Q: The target is a YARHG domain-containing protein, with this sequence: MAALLSVAAQAASSQAPLPPPDPTAKNLSPYRIQLRAFDACLVTQSRLMGTTREAVHSACSCYAKGTVGSMTKAELQAFRDTGYFDDSTRAKALGFIDSCRLRRPI

The starting minibinder is: MKKEEFLRLVEREAKKVAKKEGAGEAEVEEVIEIVKDLLKRAPSEPKGEPVVDFLSVAFTAVKALEGEERRSYIERAFYLLFN

Folding the sequences together gives this model.
């Protein structure tokens, strides 16, 4: 549920240990990275808002496209190396959470 | 792009992507029918640029998932084709 869905909030609060690298992220296209971000957003945000995943589709699409569309080649490669957003990407992700009218994970 | 143009693009590219992904004719037909149904309900015009990536994801889902989970995953990937 899992620490991955809250990584940005936990990273902001305490430098919590990250999970082991995820080798399935190797060679992912930006579209597939967007899909992972979108899917994680649907799970997290539907729970935070107490609503359906369908109800947050538009906001989570805004978040996933915005965040991944703003990633540099280095940030994309860092995601491919680990399966997780790096610190600079997480900062961008929090900005898109705010601008896409989503709730920050607790 | 217009929905009719997008569907023609999907029909053309699906065979090529399915061959790359190891999907057969039945899987191609299933994905095309799902796309037709999703386009009927789509609120706007889809983007064609990510269609190959979308199809690759769709064929992965057909091979790895079943039932509503399969359909739901393809729908989520499809939703990313819109602004």
């Amino acid at each position: 549920m899992a620490a991955l869905l809250s990584v940005a909030a936990q990273a902001a609060s305490s430098q919590a240990p990250l999970p082991p690298p995820d080798p399935t992220a190797k060679n992912l296209s930006p579209y597939r990275i967007q899909l992972r971000a979108f899917d994680a957003c649907l799970v997290t945000q539907s729970r935070l808002m107490g609503t359906t995943r369908e109800a947050v589709h538009s906001a989570c699409s805004c978040y996933a496209k915005g965040t991944v569309g703003s990633m540099t080649k280095a940030e994309l490669q860092a995601f491919r190396d680990t399966g997780y957003f790096d610190d600079s990407t997480r900062a961008k992700a929090l900005g898109f959470i705010d601008s896409c009218r989503l709730r920050r994970p607790i | 792009m217009k929905k009719e143009e997008f569907l023609r693009l999907v029909e053309r590219e699906a065979k090529k992507v399915a061959k790359k992904e190891g999907a057969g004719e039945a899987e191609v037909e299933e994905v095309i029918e799902i796309v037709k149904d999703l386009l009927k309900r789509a609120p706007s015009e889809p983007k064609g640029e990510p269609v190959v990536d979308f199809l690759s994801v769709a064929f992965t889902a057909v091979k790895a998932l079943e039932g509503e989970e399969r359909r739901s995953y393809i729908e989520r990937a499809f939703y990313l084709l819109f602004n």

A: All structures and effects on binding here are computed predictions, presumably reasonable guesses, but not measurements.

Q: Categorise V57→D, in the binder's helix 3: affinity-enhancing, affinity-reducing, or affinity-neutral. The valine rests against target Y31, R32 and L35.

A: Predicted to be affinity-reducing, so the start remains the running best. No reliable bound arrangement emerges. A carboxylate probably pays a price for shedding water beside the target's tyrosine and leucine.

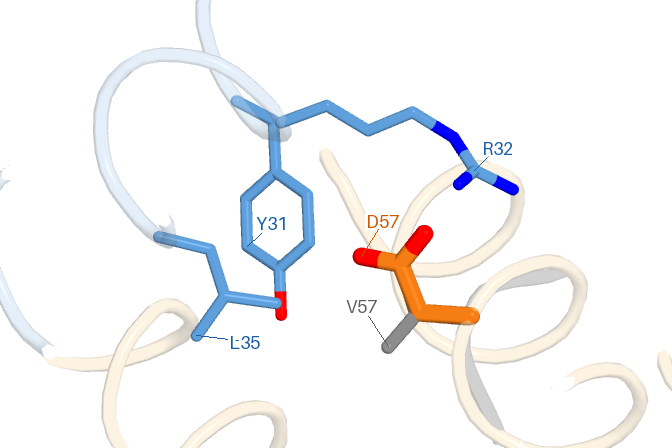
V57→D is overlaid on the earlier pose, with the old side chain gray, the new one orange, and target Y31, R32 and L35 blue. These views use one predicted model apiece and draw its polar contacts as dashes; the text counts only contacts that most of the models share.

Q: Binder P50 sits in a loop, touching target Y31. Does the P50→N variant still hold onto the target as well as before?

A: Yes, and it is predicted to hold far better, becoming the running best. Asparagine also touches Y31, so that contact alone doesn't explain the gain. Replacing rigid proline may let neighbouring residues settle: in this design, binder F54 meets Y31 and binder D53 forms a salt bridge with target R32.

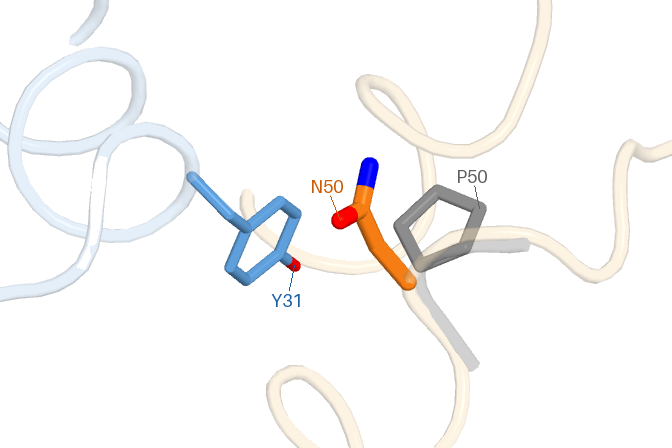
P50→N is shown beside target Y31.

Q: Tell me whether D53→I with A77→F affects binding. Besides that bridge, D53 in helix 3 hydrogen-bonds to target S29 and touches Y31. A77 in helix 4 touches target L35 and has a backbone hydrogen bond to Y31.

A: It seems to: predicted binding weakens greatly. The binder sits differently, with I53 against target H57 and F77 against target F38 and H57. Lost polar contacts, added bulk, or both could displace it.

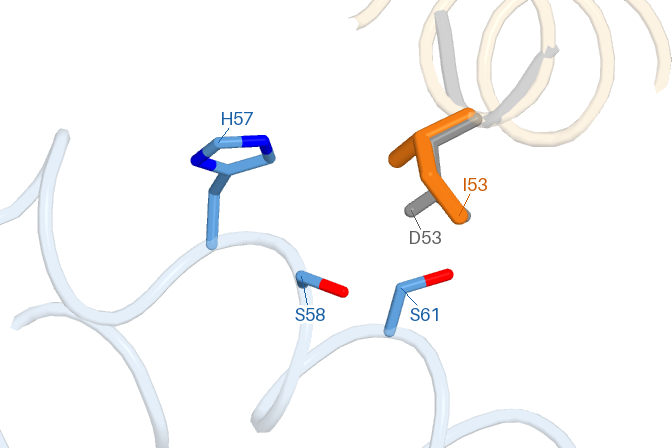
D53→I is shown near target H57, S58 and S61, with the old binder overlaid on the new pose.

Q: Quick sanity check on Y73→V with R76→F, both in helix 4: gain, loss, or wash? Y73 touches target L35, while R76 lies against target F38, D39 and L42 and salt-bridges to D39.

A: A large predicted loss, with no convincing placement on the target. Valine may fall short of L35, and a rigid ring may fit poorly where arginine bends, but the two effects can't be separated.

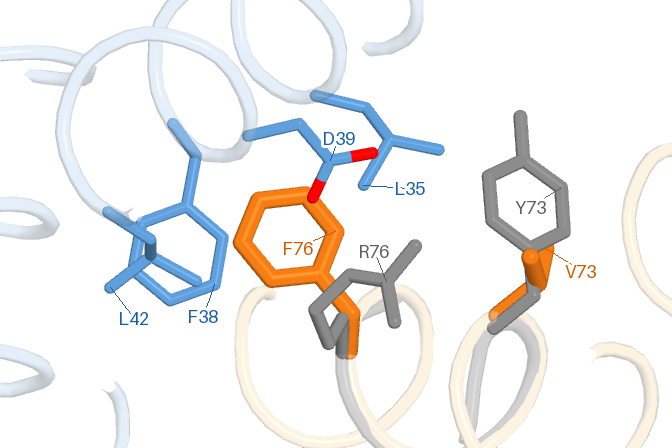
Y73→V and R76→F are overlaid on the earlier pose near target L35, F38, D39 and L42.

Q: How does R12→E with D53→E change affinity? R12, in helix 1, has no lasting target contact, whereas D53 engages target S29, Y31 and R32.

A: It is expected to lower it. E53 keeps the aspartate's contacts, but binder F54 loses touch with target Y31. The longer acid may nudge its neighbour away, though the charge reversal at position 12 could also matter.

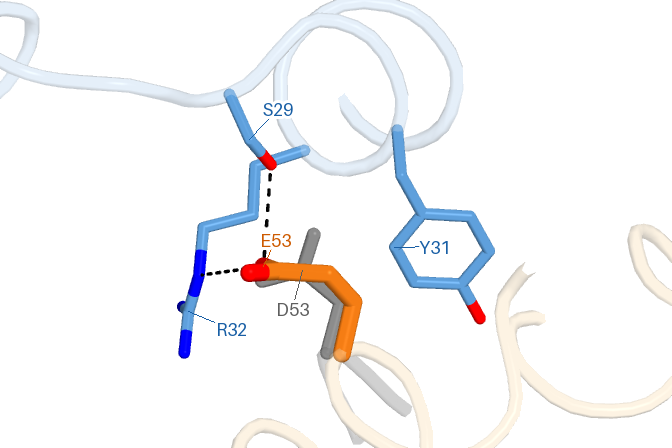
D53→E is shown with target S29, Y31 and R32.

Q: Help me understand the effect of N50→H on how well the binder recognises the target. This is the loop asparagine against target Y31.

A: Modelled recognition suffers, so N50 stays. Histidine still touches Y31, but binder F54 no longer does. Perhaps a ring at position 50 interferes with how the two residues share that tyrosine.

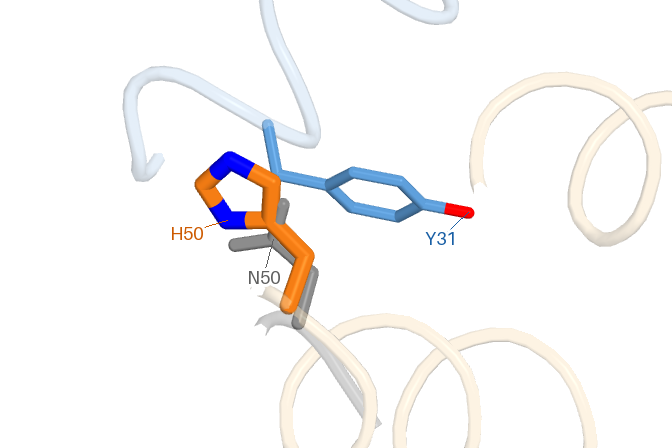
N50→H is shown beside target Y31.

Q: How would you categorise T60→E with F82→L? T60, in helix 3, has no stable target contact. F82, in the terminal loop, makes a backbone hydrogen bond to target K65.

A: Affinity-enhancing in the prediction, and both changes join N50 in the running best. E60 adds a salt bridge to target R32, while L82 keeps the backbone bond, which needs no particular side chain. The added contact is a plausible cause, but neither change is made alone.

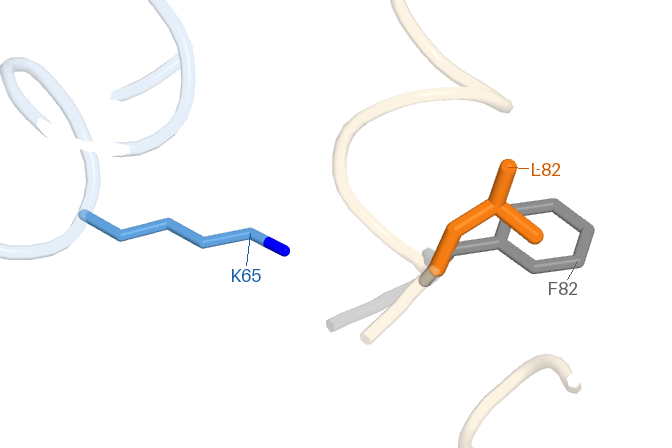
F82→L is shown beside target K65.

Q: Binder L80, in helix 4, nestles among target Y31, Q34, L35 and F38, with a backbone hydrogen bond to K65. Does the L80→Y variant hold on as well?

A: No, it is predicted to hold far less well, and no dependable complex emerges. Tyrosine is probably too bulky, and its tip too polar, for the space leucine fills.

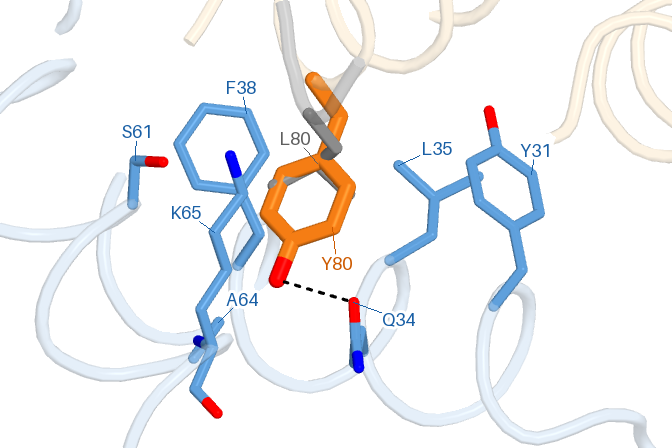
L80→Y is shown among target Y31, Q34, L35, F38 and K65.

Q: Tell me whether L80→N, replacing that same enclosed leucine, affects binding.

A: It seems to: computed binding weakens sharply. Asparagine hydrogen-bonds to target Q34 and still touches F38, but gives up Y31, L35 and K65. A new polar bond apparently can't replace a snug hydrophobic fit.

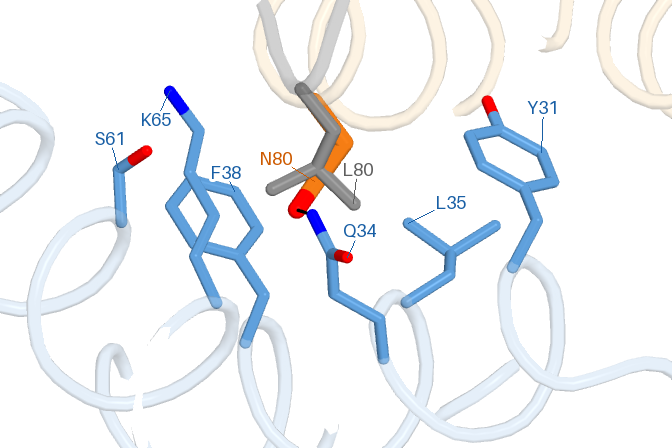
L80→N is shown among target Y31, Q34, L35, F38 and K65.

Q: E60→Q removes the charge from the binder's helix 3 glutamate, which pairs with target R32. Gain, loss, or wash?

A: A predicted wash, and the running best keeps E60. Glutamine hydrogen-bonds to R32, suggesting that a neutral polar partner serves about as well as a charged one here.

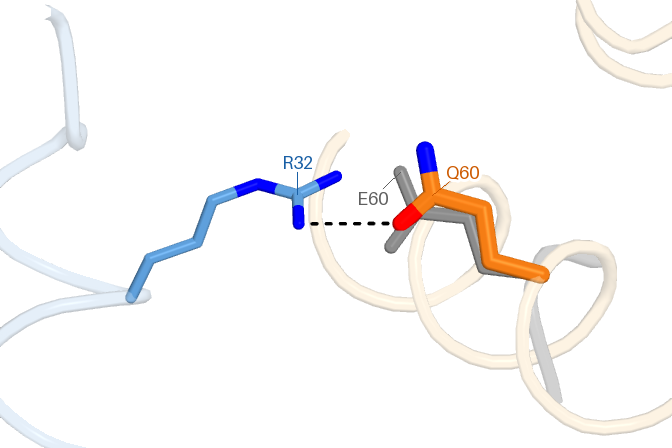
E60→Q is shown beside target R32.

Q: How does K2→S change affinity? K2 lies in the binder's opening loop, without a persistent target contact.

A: It probably leaves predicted affinity unchanged, so K2 stays. Serine makes no lasting contact either, as fits a position away from the interface. Binder L80 picks up a contact with target S61, to no evident benefit.

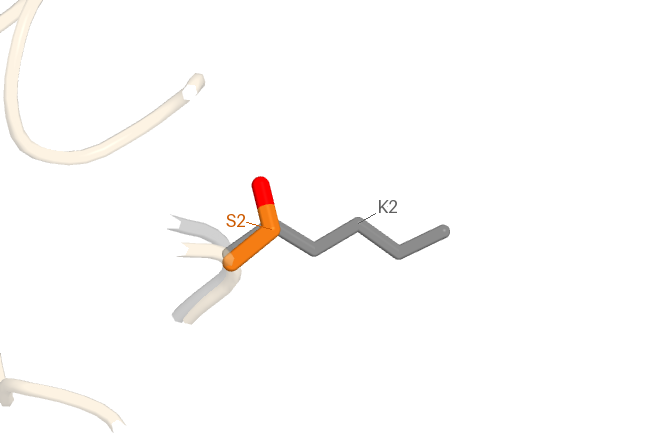
K2→S is shown with no target residue near enough to draw.

Q: What do Y73→K and A77→D together do to recognition? Both helix 4 residues touch target L35, and A77 has its backbone bond to target Y31.

A: Predicted recognition suffers badly. K73 loses steady contact, while D77 keeps alanine's contacts. Binder L80 gains packing against target S61 and K65, but binder D53 loses its bridge to target R32, and binder R76 stops packing against target F38 and D39. Charges around the hydrophobic L35 may unsettle the wider interface, though either change could dominate.

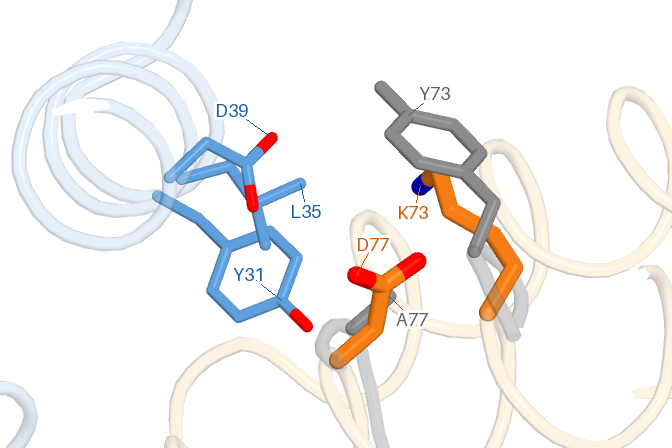
A77→D and Y73→K are shown with target Y31, L35 and D39.

Q: Categorise F54→L with R76→H. F54, in helix 3, leans on target Y31, and R76 spans target F38, D39 and L42.

A: Strongly affinity-reducing, as modelled. L54 only grazes Y31. H76 still meets F38 and L42, with a hydrogen bond to D39 replacing the salt bridge. Losing aromatic packing on Y31 is a plausible cause, but the shorter histidine may contribute.

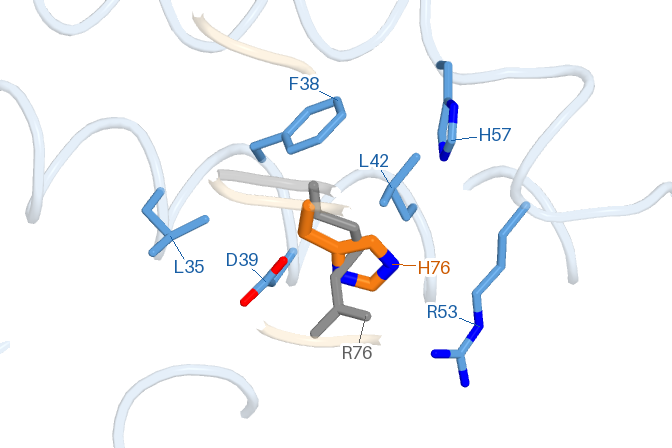
R76→H is shown with target F38, D39, L42 and R53.

Q: R76→E reverses the charge that the binder sets against target D39. Does this variant hold on as well as before?

A: Yes, about as well in the prediction, though the running best keeps R76. Glutamate still lies against target F38 and L42. It sits near the like-charged D39 but forms a salt bridge with target R53, which may compensate. The bridge to D39 therefore looks replaceable.

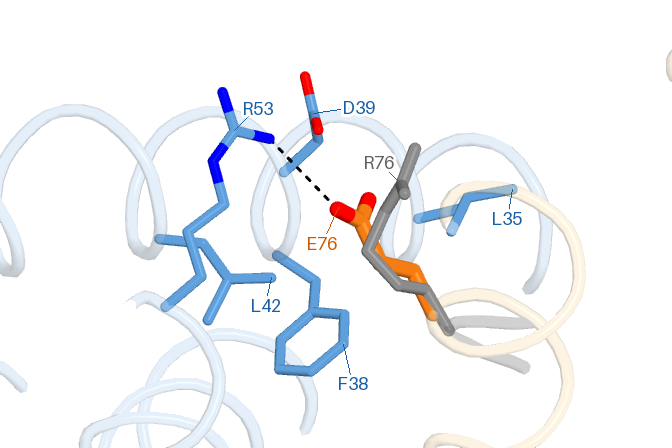
R76→E is shown with target F38, D39, L42 and R53.

Q: Tell me whether D53→N with R76→Y affects binding. These binder residues form salt bridges with target R32 and D39, respectively.

A: It seems to: modelled binding is much weaker. N53 touches target Y31 but loses the links to S29 and R32. Y76 lies against target F38, D39 and L42 and hydrogen-bonds to target R53. The lost aspartate contacts may be costly, but the tyrosine's share is unknown.

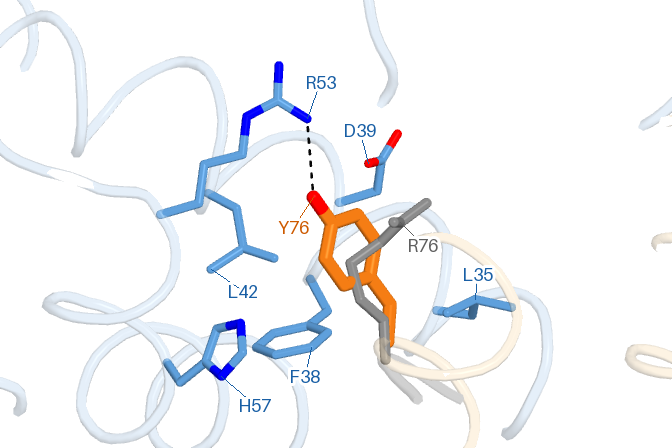
R76→Y is shown with target F38, D39, L42 and R53.

Q: Quick check on V57→Q with L80→D: gain, loss, or wash? In the running best, V57 touches target R32, and L80 sits among target Y31, Q34, L35 and F38.

A: A heavy predicted loss, with no trustworthy bound structure. Burying a charge in place of L80 is probably unfavourable, in line with the other replacements there, though Q57 may add to the cost.

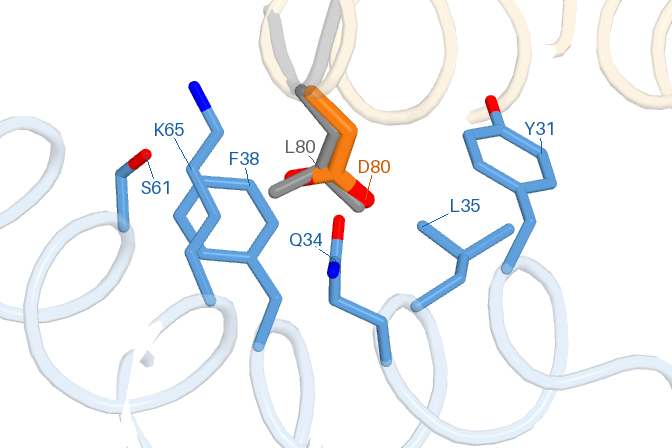
L80→D is overlaid on the earlier pose among target Y31, Q34, L35 and F38.

Q: How does F54→Q alone change affinity? It replaces the binder's helix 3 ring that rests on target Y31.

A: It is expected to lower it greatly, and the binder can't be placed with confidence. This suggests that a large nonpolar surface against Y31 matters, which also fits the design containing L54.

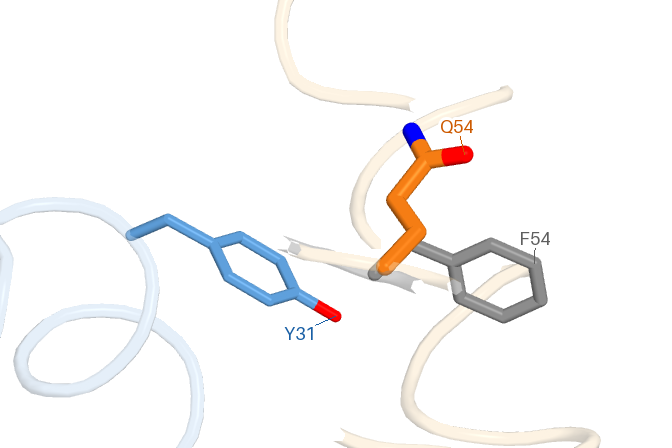
F54→Q is shown beside target Y31.

Q: Help me understand how N50→F with A77→F affects recognition. Both binder residues contact target Y31, and A77 also touches target L35.

A: Computed recognition suffers severely. F50 still touches Y31, while F77 keeps the backbone bond and presses against target Y31, R32 and L35. These contacts don't explain the drop, though crowding by either ring is possible.

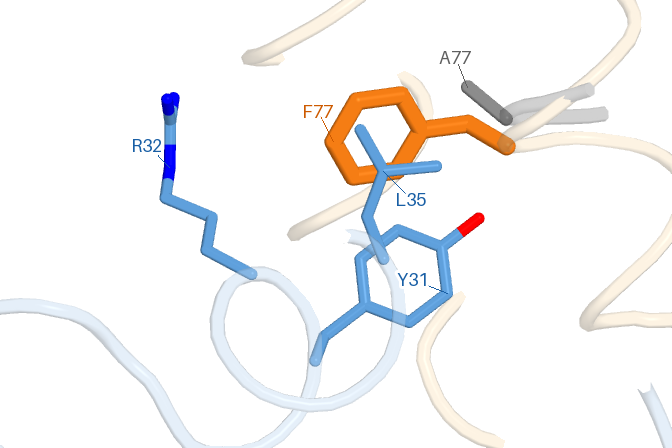
A77→F is shown with target Y31, R32 and L35.

Q: Which design comes out best overall?

A: The one carrying P50→N, T60→E and F82→L, which has a confidently modelled interface and is predicted to bind far better than the start: MKKEEFLRLVEREAKKVAKKEGAGEAEVEEVIEIVKDLLKRAPSEPKGENVVDFLSVAFEAVKALEGEERRSYIERAFYLLLN

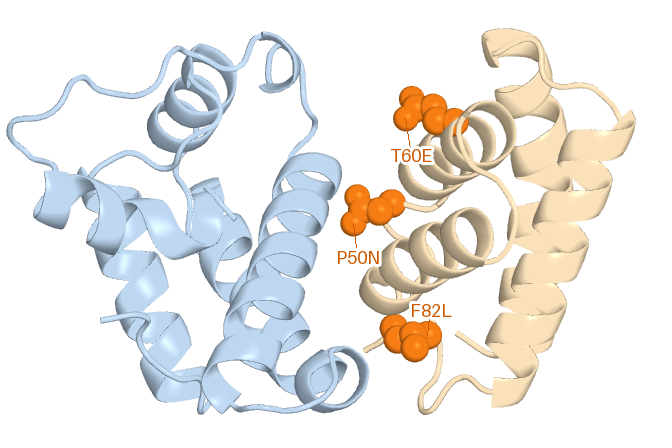
The whole final complex has the target in pale blue and the binder in pale orange, with side chains that differ from the start as orange spheres.

Q: What does this target want from a binder?

A: The predictions favour close nonpolar packing around target Y31, L35 and F38. Binder L80 and F54 have the clearest support, so keep leucine at 80 and an aromatic ring at 54. Nonpolar V57 is preferred to aspartate, and loop position 50 does better with asparagine than with proline or histidine. Y73 and the small A77 look worth keeping, though the evidence comes from paired changes. Binder Y79 also covers target F38, but is never varied.

Around that core, they favour polar partners for target S29 and R32: aspartate at binder position 53, again judging from paired changes, and glutamate or glutamine at 60. Binder position 76 accepts flexible arginine or glutamate, each finding an opposite charge.

They argue against polar replacements at 54, 57 and 80 and, less certainly, against rings at 76, bulk at 77 and charges at 73 and 77.